# Antibody recognition of a Psychroflexus acyl carrier protein

The binder, an antibody Fv, covered an acidic loop on the Psychroflexus acyl carrier protein, the largely nonpolar face of the following helix, and charged residues around their rim. All structures and binding outcomes described here were computed, not measured.

Target sequence: MKDKLIEEFKDILELEDETIEAESNFRDYDDWDSIAALSVMAYLDSEFNFSIKAEDFKQINTINQLVALMNKNA

Starting Fv: VH: QVQLVESGGGVVQPGRSLRLSCAASGFALSENAMHWVRQTTGKGLEWVAIIHGSPTPTYYADSVKGRLTISRDNSKNTLYLQMNSLRVEDTALYYCAREEQYGKRYRDGADIWGQGTMVTVSS VL: DIQMTQSPSTLSASVGDRVTITCRASQSVKSSLAWYQQKPGKAPNLLIYKASTLQSGVPSRFSGSGSGTEFTLTISSLQPDDFATYYCQQELDGFTFGQGTRVEIK

Here is the predicted structure of the unmutated complex.
Amino acid sequence: MKDKLIEEFKDILELEDETIEAESNFRDYDDWDSIAALSVMAYLDSEFNFSIKAEDFKQINTINQLVALMNKNA
Amino acid sequence: QVQLVESGGGVVQPGRSLRLSCAASGFALSENAMHWVRQTTGKGLEWVAIIHGSPTPTYYADSVKGRLTISRDNSKNTLYLQMNSLRVEDTALYYCAREEQYGKRYRDGADIWGQGTMVTVSS
Amino acid sequence: DIQMTQSPSTLSASVGDRVTITCRASQSVKSSLAWYQQKPGKAPNLLIYKASTLQSGVPSRFSGSGSGTEFTLTISSLQPDDFATYYCQQELDGFTFGQGTRVEIK
Repeated sequence: MKDKLIEEFKDILELEDETIEAESNFRDYDDWDSIAALSVMAYLDSEFNFSIKAEDFKQINTINQLVALMNKNA
Repeated sequence: QVQLVESGGGVVQPGRSLRLSCAASGFALSENAMHWVRQTTGKGLEWVAIIHGSPTPTYYADSVKGRLTISRDNSKNTLYLQMNSLRVEDTALYYCAREEQYGKRYRDGADIWGQGTMVTVSS
Repeated sequence: DIQMTQSPSTLSASVGDRVTITCRASQSVKSSLAWYQQKPGKAPNLLIYKASTLQSGVPSRFSGSGSGTEFTLTISSLQPDDFATYYCQQELDGFTFGQGTRVEIK
């Protein structure tokens, strides 16, 4: 789960030669915006069958927080 | 040729419902994010909602949340806006617009717009 | 809820003038800002995205600059085709438009 999320966030944020740390605030990246958020939400639905509303996703700032939420509701 | 055509606008009373359609041609809705944007002479452009290409996460403006629902039917290549509990302030010209997809990321900004369909909510 | 405020609301200019329109956000939107042009009776047309990137097919007299809370659209030499209303839009959190700036012939 976490490794797949890291790779997907790299693709969405266009991080070619660097990776994103699971404890880093992904909202601080230059390419983060409303479209990036929708793309992540689409990926959670397609890859993990996990649906989240945009207003609830606003409370999530790190991949570790996202994994914890998904595991709690799995 | 890439084109968007809105339809379904009209005059309705407050509290009633209306469904708008946006027919797309020349591209697949499933590969693009789609917006509804409305316009009045008093407020200019106002974003209403977005739906992701596939699968279908959505996001709404606070002013319409719970009353308006964006959806699409990929087999008909058609975007919809279901409008419930309509208010006078929902009176506007409604556009659909495309935000083009590249890989797993969309371009920032809507590059294709329809001509709009007019919705008038009045007693 | 991110508010976008444009200035001026209306601008009178002559062909050949350098035109500057400002957009201010109530909080930082980084570079997640687009500019649109709209002519009467027509749909909006995308000019600039990511604050400063020119959309394909848009004349090079248009340019965008800024980041954070203040952004500028510049038309280096106004042409007859440029008399229109211009809107900024943030895309950091939601997709909020500014109220518009109408560029009129002097």

Binder residues carry HC or LC for heavy or light chain and are numbered sequentially along each; unprefixed residues belong to the target. Each step was made on the baseline, the best design up to that point.

## The helix face

In step 1, the predicted effect of HC P55A/P57F with LC K50N on binding was negative. HC F57 reached D45, but HC A55 gave up the proline's contacts with D45 and S46. Salt bridges also disappeared, from LC K50 to D31 and from HC K104 to E8 and D11, and their loss may have outweighed the new packing.

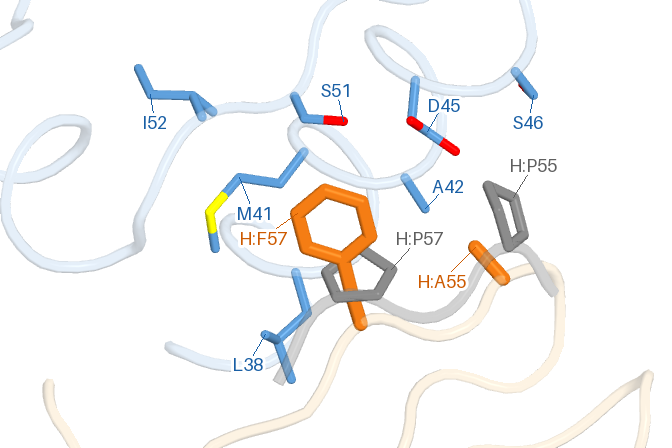
HC P55A/P57F beside M41, A42, D45 and S46, with old side chains gray, new ones orange and target residues blue. Only one of the repeated predictions is pictured each time, with dashes for its possible hydrogen bonds; the description keeps to bonds found in a majority of the models.

In step 2, HC A33L produced tighter predicted binding than the baseline. The alanine had made no lasting contact, whereas leucine reached I35, probably burying more of that nonpolar side chain. LC K30 also settled against D30. The substitution was carried forward.

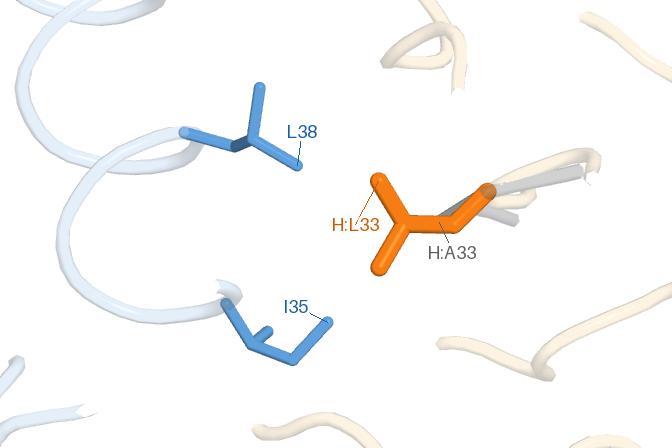
HC A33L beside I35 and L38.

## The start of the helix

With LC L92H, step 3, the modelled interface was about as good as the baseline's. Histidine exchanged leucine's packing against D33 for a hydrogen bond to the W32 backbone, while the main-chain bonds to S34 persisted. The trade appeared even, and leucine stayed.

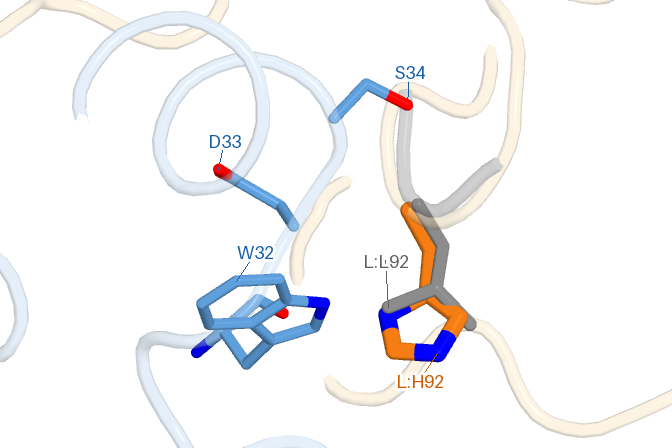
LC L92H beside W32, D33 and S34.

Swapping in LC F95Y at step 4 left a weaker predicted binder. Phenylalanine had rested against both S34 and I35, but tyrosine kept only S34. Its added hydroxyl may have been hard to accommodate beside the nonpolar I35.

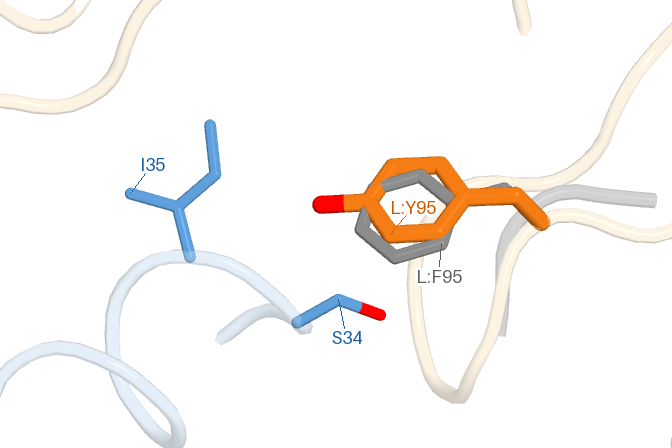
LC F95Y beside S34 and I35.

Step 5 combined HC H52Y/Y106L with LC E91Y/F95L: a far worse binder, by prediction. HC Y52 added contact with S39, LC Y91 met D33, and HC L106 still covered I35. LC L95, however, lost I35 and only grazed S34. The missing ring was a plausible cause, though it was not tested separately.

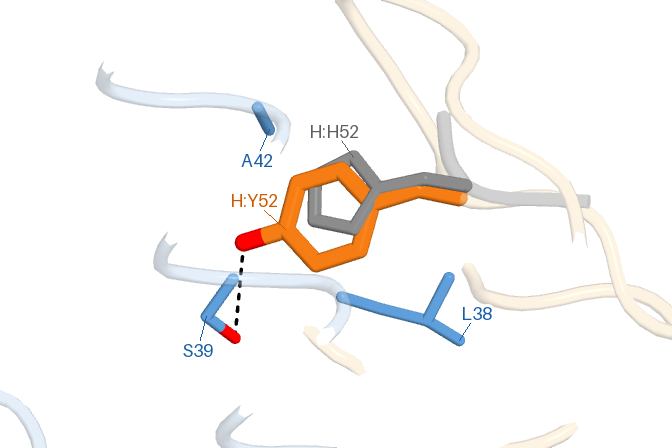
HC H52Y beside L38, S39 and A42.

In step 6, the computed effect of LC L92N was roughly neutral, and the baseline stood. Asparagine lost the D33 packing and part of the hydrogen bonding to S34, but retained the backbone-to-backbone bond. This position seemed to work mainly through its main chain.

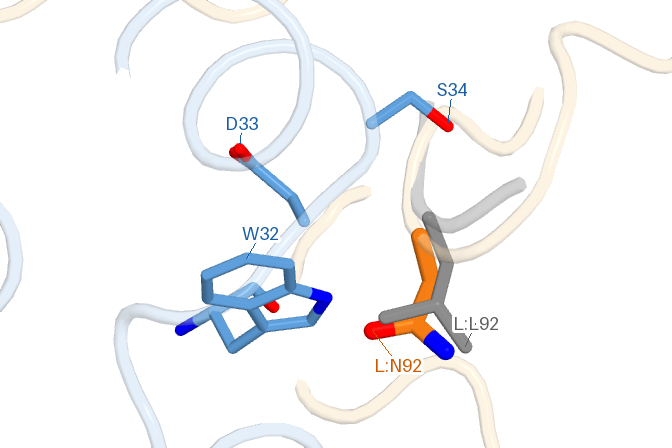
LC L92N beside W32, D33 and S34.

In step 7, LC D93H produced far looser predicted binding than the baseline. Aspartate had formed a salt bridge with K58 and bonded to S34 through its backbone. Histidine did neither, and neighbouring LC L92 lost its bond to the S34 backbone. The aspartate probably helped position the loop as well as pairing charges.

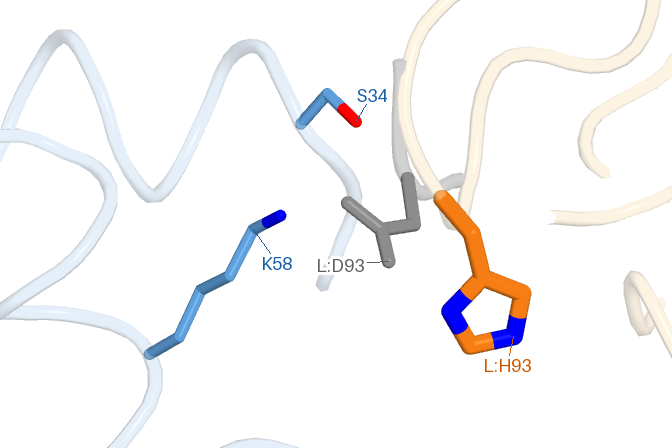
LC D93H with S34 and K58.

For HC L33A/Y106I with LC L92M/D93G, step 8, the modelled interface was far worse than the baseline's. HC I106 kept I35 and LC M92 gained W32, but the methionine lost the bond to the S34 backbone. HC A33 no longer reached I35, and LC G93 lacked aspartate's links to S34 and K58. Steps 2 and 7 suggested that both of those losses mattered.

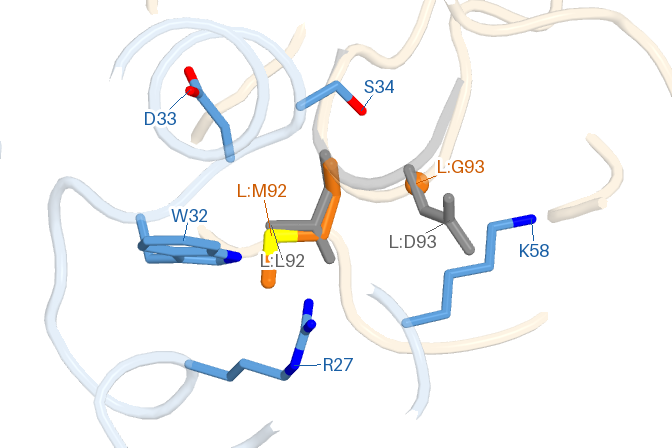
LC L92M/D93G with W32, D33, S34 and K58.

Swapping in LC D93W at step 9 weakened predicted binding. Tryptophan forfeited the same bonds as histidine but lay against R27, which may explain its smaller penalty.

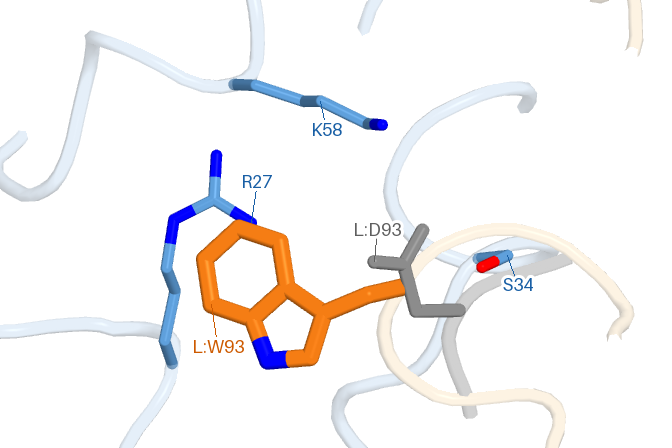
LC D93W with R27, S34 and K58.

## Both ends of the helix

Step 10 joined HC S54T/T56S to LC E91R/L92H: a better predicted binder, and the new baseline. Neither HC residue made steady contact. LC H92 packed against W32 and bonded to its backbone, while both LC positions kept their bonds to S34. Because histidine alone had been neutral, the gain probably needed at least one other substitution. Replacing glutamate with arginine could suit the acidic loop, although no new salt bridge appeared.

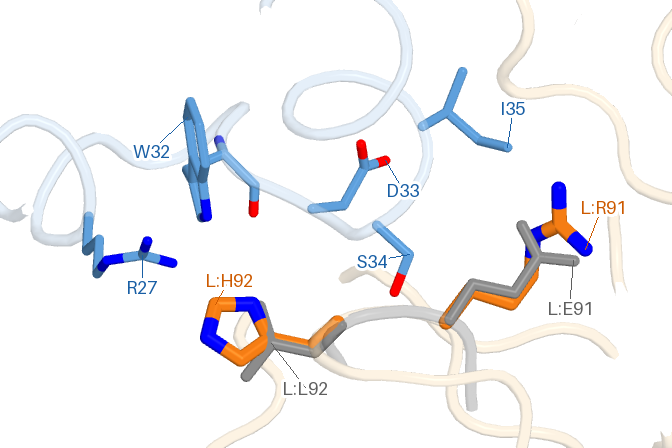
LC E91R/L92H beside W32, D33 and S34.

In step 11, the predicted effect of HC R107L with LC R91Q/G94L was negative. In the baseline, HC R107 had formed salt bridges with E14 and D33 and a hydrogen bond to the D31 backbone; leucine lost them all. LC Q91 kept only part of the bonding to S34, whereas LC L94 preserved glycine's bond. Removing positive charge near an acidic surface was a likely cost.

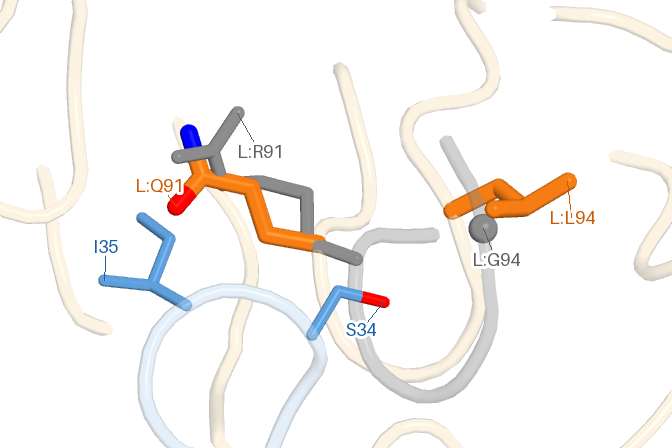
LC R91Q/G94L beside S34 and I35.

In step 12, HC L29F/P57A/Y102I produced tighter modelled binding than the baseline and was carried forward. HC positions 29 and 102 had no steady contact before or after, and HC A57 covered L38, M41 and A42 as proline had. The difference lay nearby: HC P55 left the helix, HC T54 packed against A42 and D45, and HC S56 hydrogen-bonded to D45. Removing a rigid proline may have let the loop resettle, though the other substitutions could have contributed indirectly.

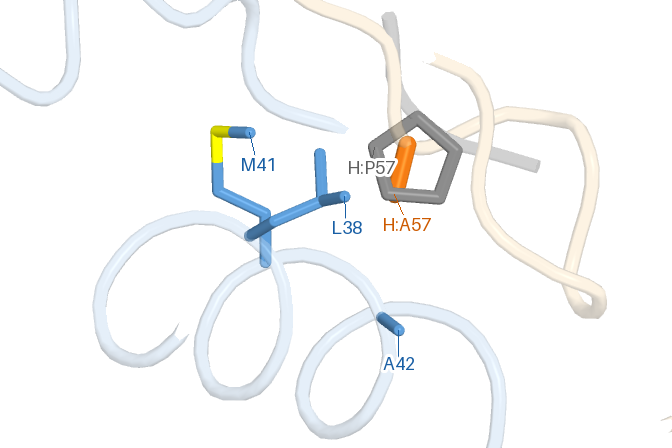
HC P57A beside L38, M41 and A42.

With LC F95R, step 13, the predicted interface was far worse than the baseline's. Arginine merely brushed S34 and I35, and LC H92 lost its hold on W32. A flexible, charged side chain appeared to be a poor substitute for the flat, nonpolar ring.

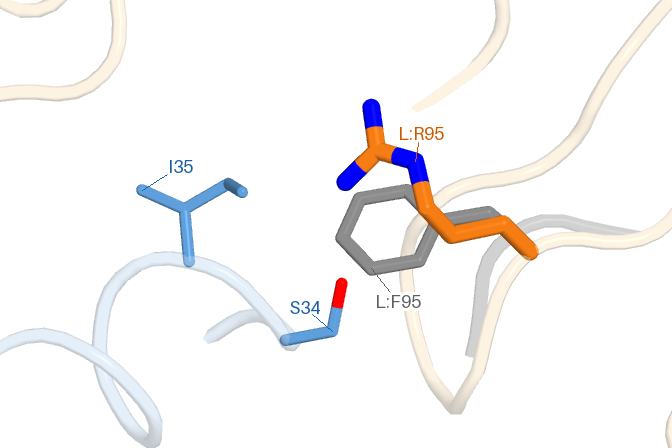
LC F95R beside S34 and I35.

## The acidic loop and the rim

Swapping in HC H52L with LC S32E/K50T/H92R at step 14 left a much weaker predicted binder. LC R92 bonded widely to the acidic loop's backbone, but LC T50 lost the salt bridges to D31 and D33, and LC E32 placed a negative charge beside D33. On the helix, HC L52 lost A42, while HC T54 and HC S56 disengaged. The new bonds apparently could not offset poorer charge matching and packing.

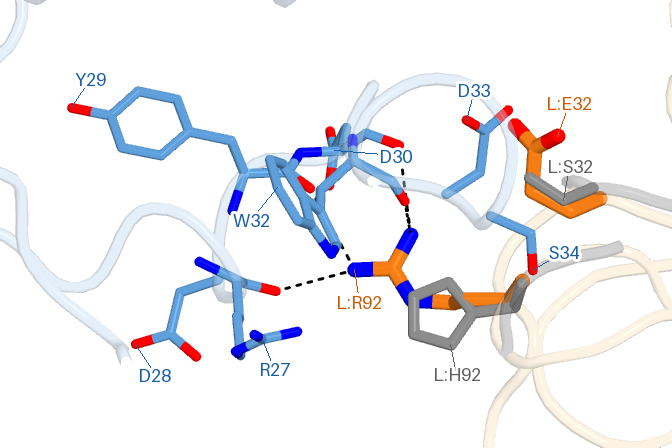
LC S32E/H92R with R27, Y29, D30, W32 and D33.

Step 15 paired HC S56H/A57F with LC K50R/G94Q: a far worse binder, as computed. HC H56 lost the hydrogen bond to D45, and HC F57 traded L38 for D45. LC R50, although still positive, did not reproduce lysine's salt bridges, suggesting that geometry mattered alongside charge. LC Q94 kept its backbone bond to S34, but HC Y59 lost its hydrogen bond to K58.

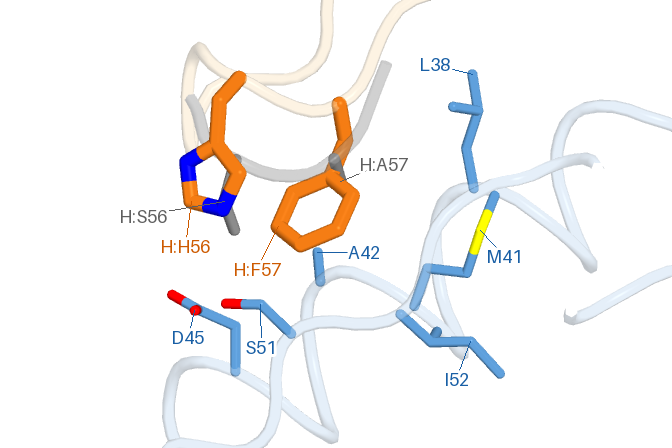
HC S56H/A57F with L38, M41, A42, D45 and S51.

In step 16, the expected effect of LC K30Y/S32L/R91L/G94Y on binding was negative. LC Y30 lost lysine's hydrogen bonds to the backbone of R27, D28 and Y29, and LC L91 no longer bonded to S34. LC L32 packed against D33, and LC Y94 replaced HC Y59 as the partner of K58, but these contacts seemed insufficient compensation.

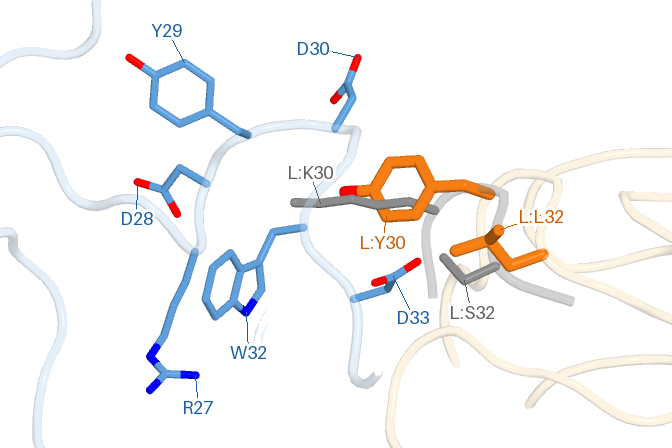
LC K30Y/S32L with R27, D28, Y29, D30 and D33.

In step 17, HC A57Y/Y106K/D108L produced far looser predicted binding than the baseline. HC L108 removed a like charge near D33, but HC K106 scarcely met I35, where tyrosine had packed. HC Y57 bonded to D45 and lost L38, while HC T54 and HC S56 released the helix. Any electrostatic relief was probably outweighed by these losses.

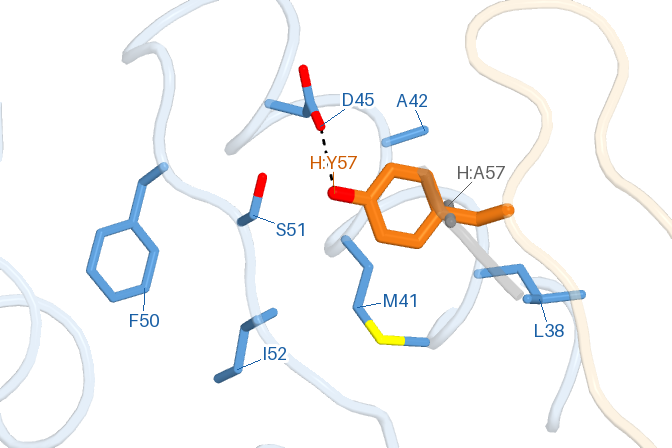
HC A57Y with L38, M41, A42 and D45.

## The interface as a whole

The best design came from step 12 and was predicted to bind far better than the starting Fv, with a confidently modelled interface. It carried HC L29F/A33L/S54T/T56S/P57A/Y102I and LC E91R/L92H.

Final Fv: VH: QVQLVESGGGVVQPGRSLRLSCAASGFAFSENLMHWVRQTTGKGLEWVAIIHGTPSATYYADSVKGRLTISRDNSKNTLYLQMNSLRVEDTALYYCAREEQIGKRYRDGADIWGQGTMVTVSS VL: DIQMTQSPSTLSASVGDRVTITCRASQSVKSSLAWYQQKPGKAPNLLIYKASTLQSGVPSRFSGSGSGTEFTLTISSLQPDDFATYYCQQRHDGFTFGQGTRVEIK

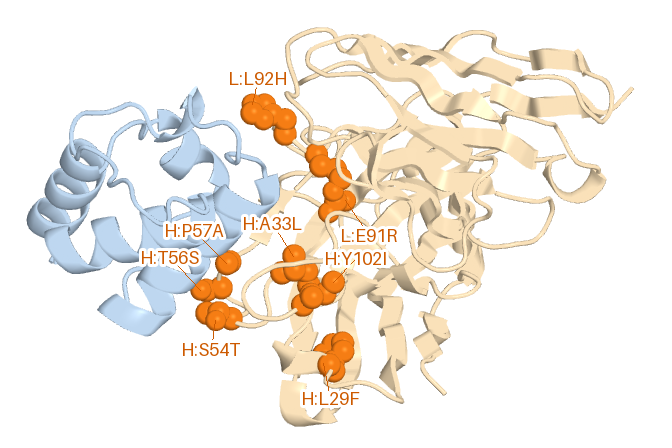
The final complex, with the target pale blue, the binder pale orange and side chains that differ from the start as orange spheres.

The predictions favored nonpolar cover for I35 and a cradle of main-chain hydrogen bonds from LC positions 91 to 94 around S34. Single substitutions gave the clearest evidence: leucine at HC 33, phenylalanine at LC 95, and aspartate at LC 93 to pair with K58. LC 92 was permissive, accepting leucine, histidine or asparagine.

Less certainly, combined substitutions favored a small residue at HC 57, serine at HC 56 to bond with D45, and positive charge toward the acidic loop, including LC K30 and LC K50. The predictions argued against replacing LC D93 or LC F95. Aromatic residues at HC 57, larger residues in place of LC G94, and an added acid beside D33 also looked best avoided, although each was tested only alongside other changes.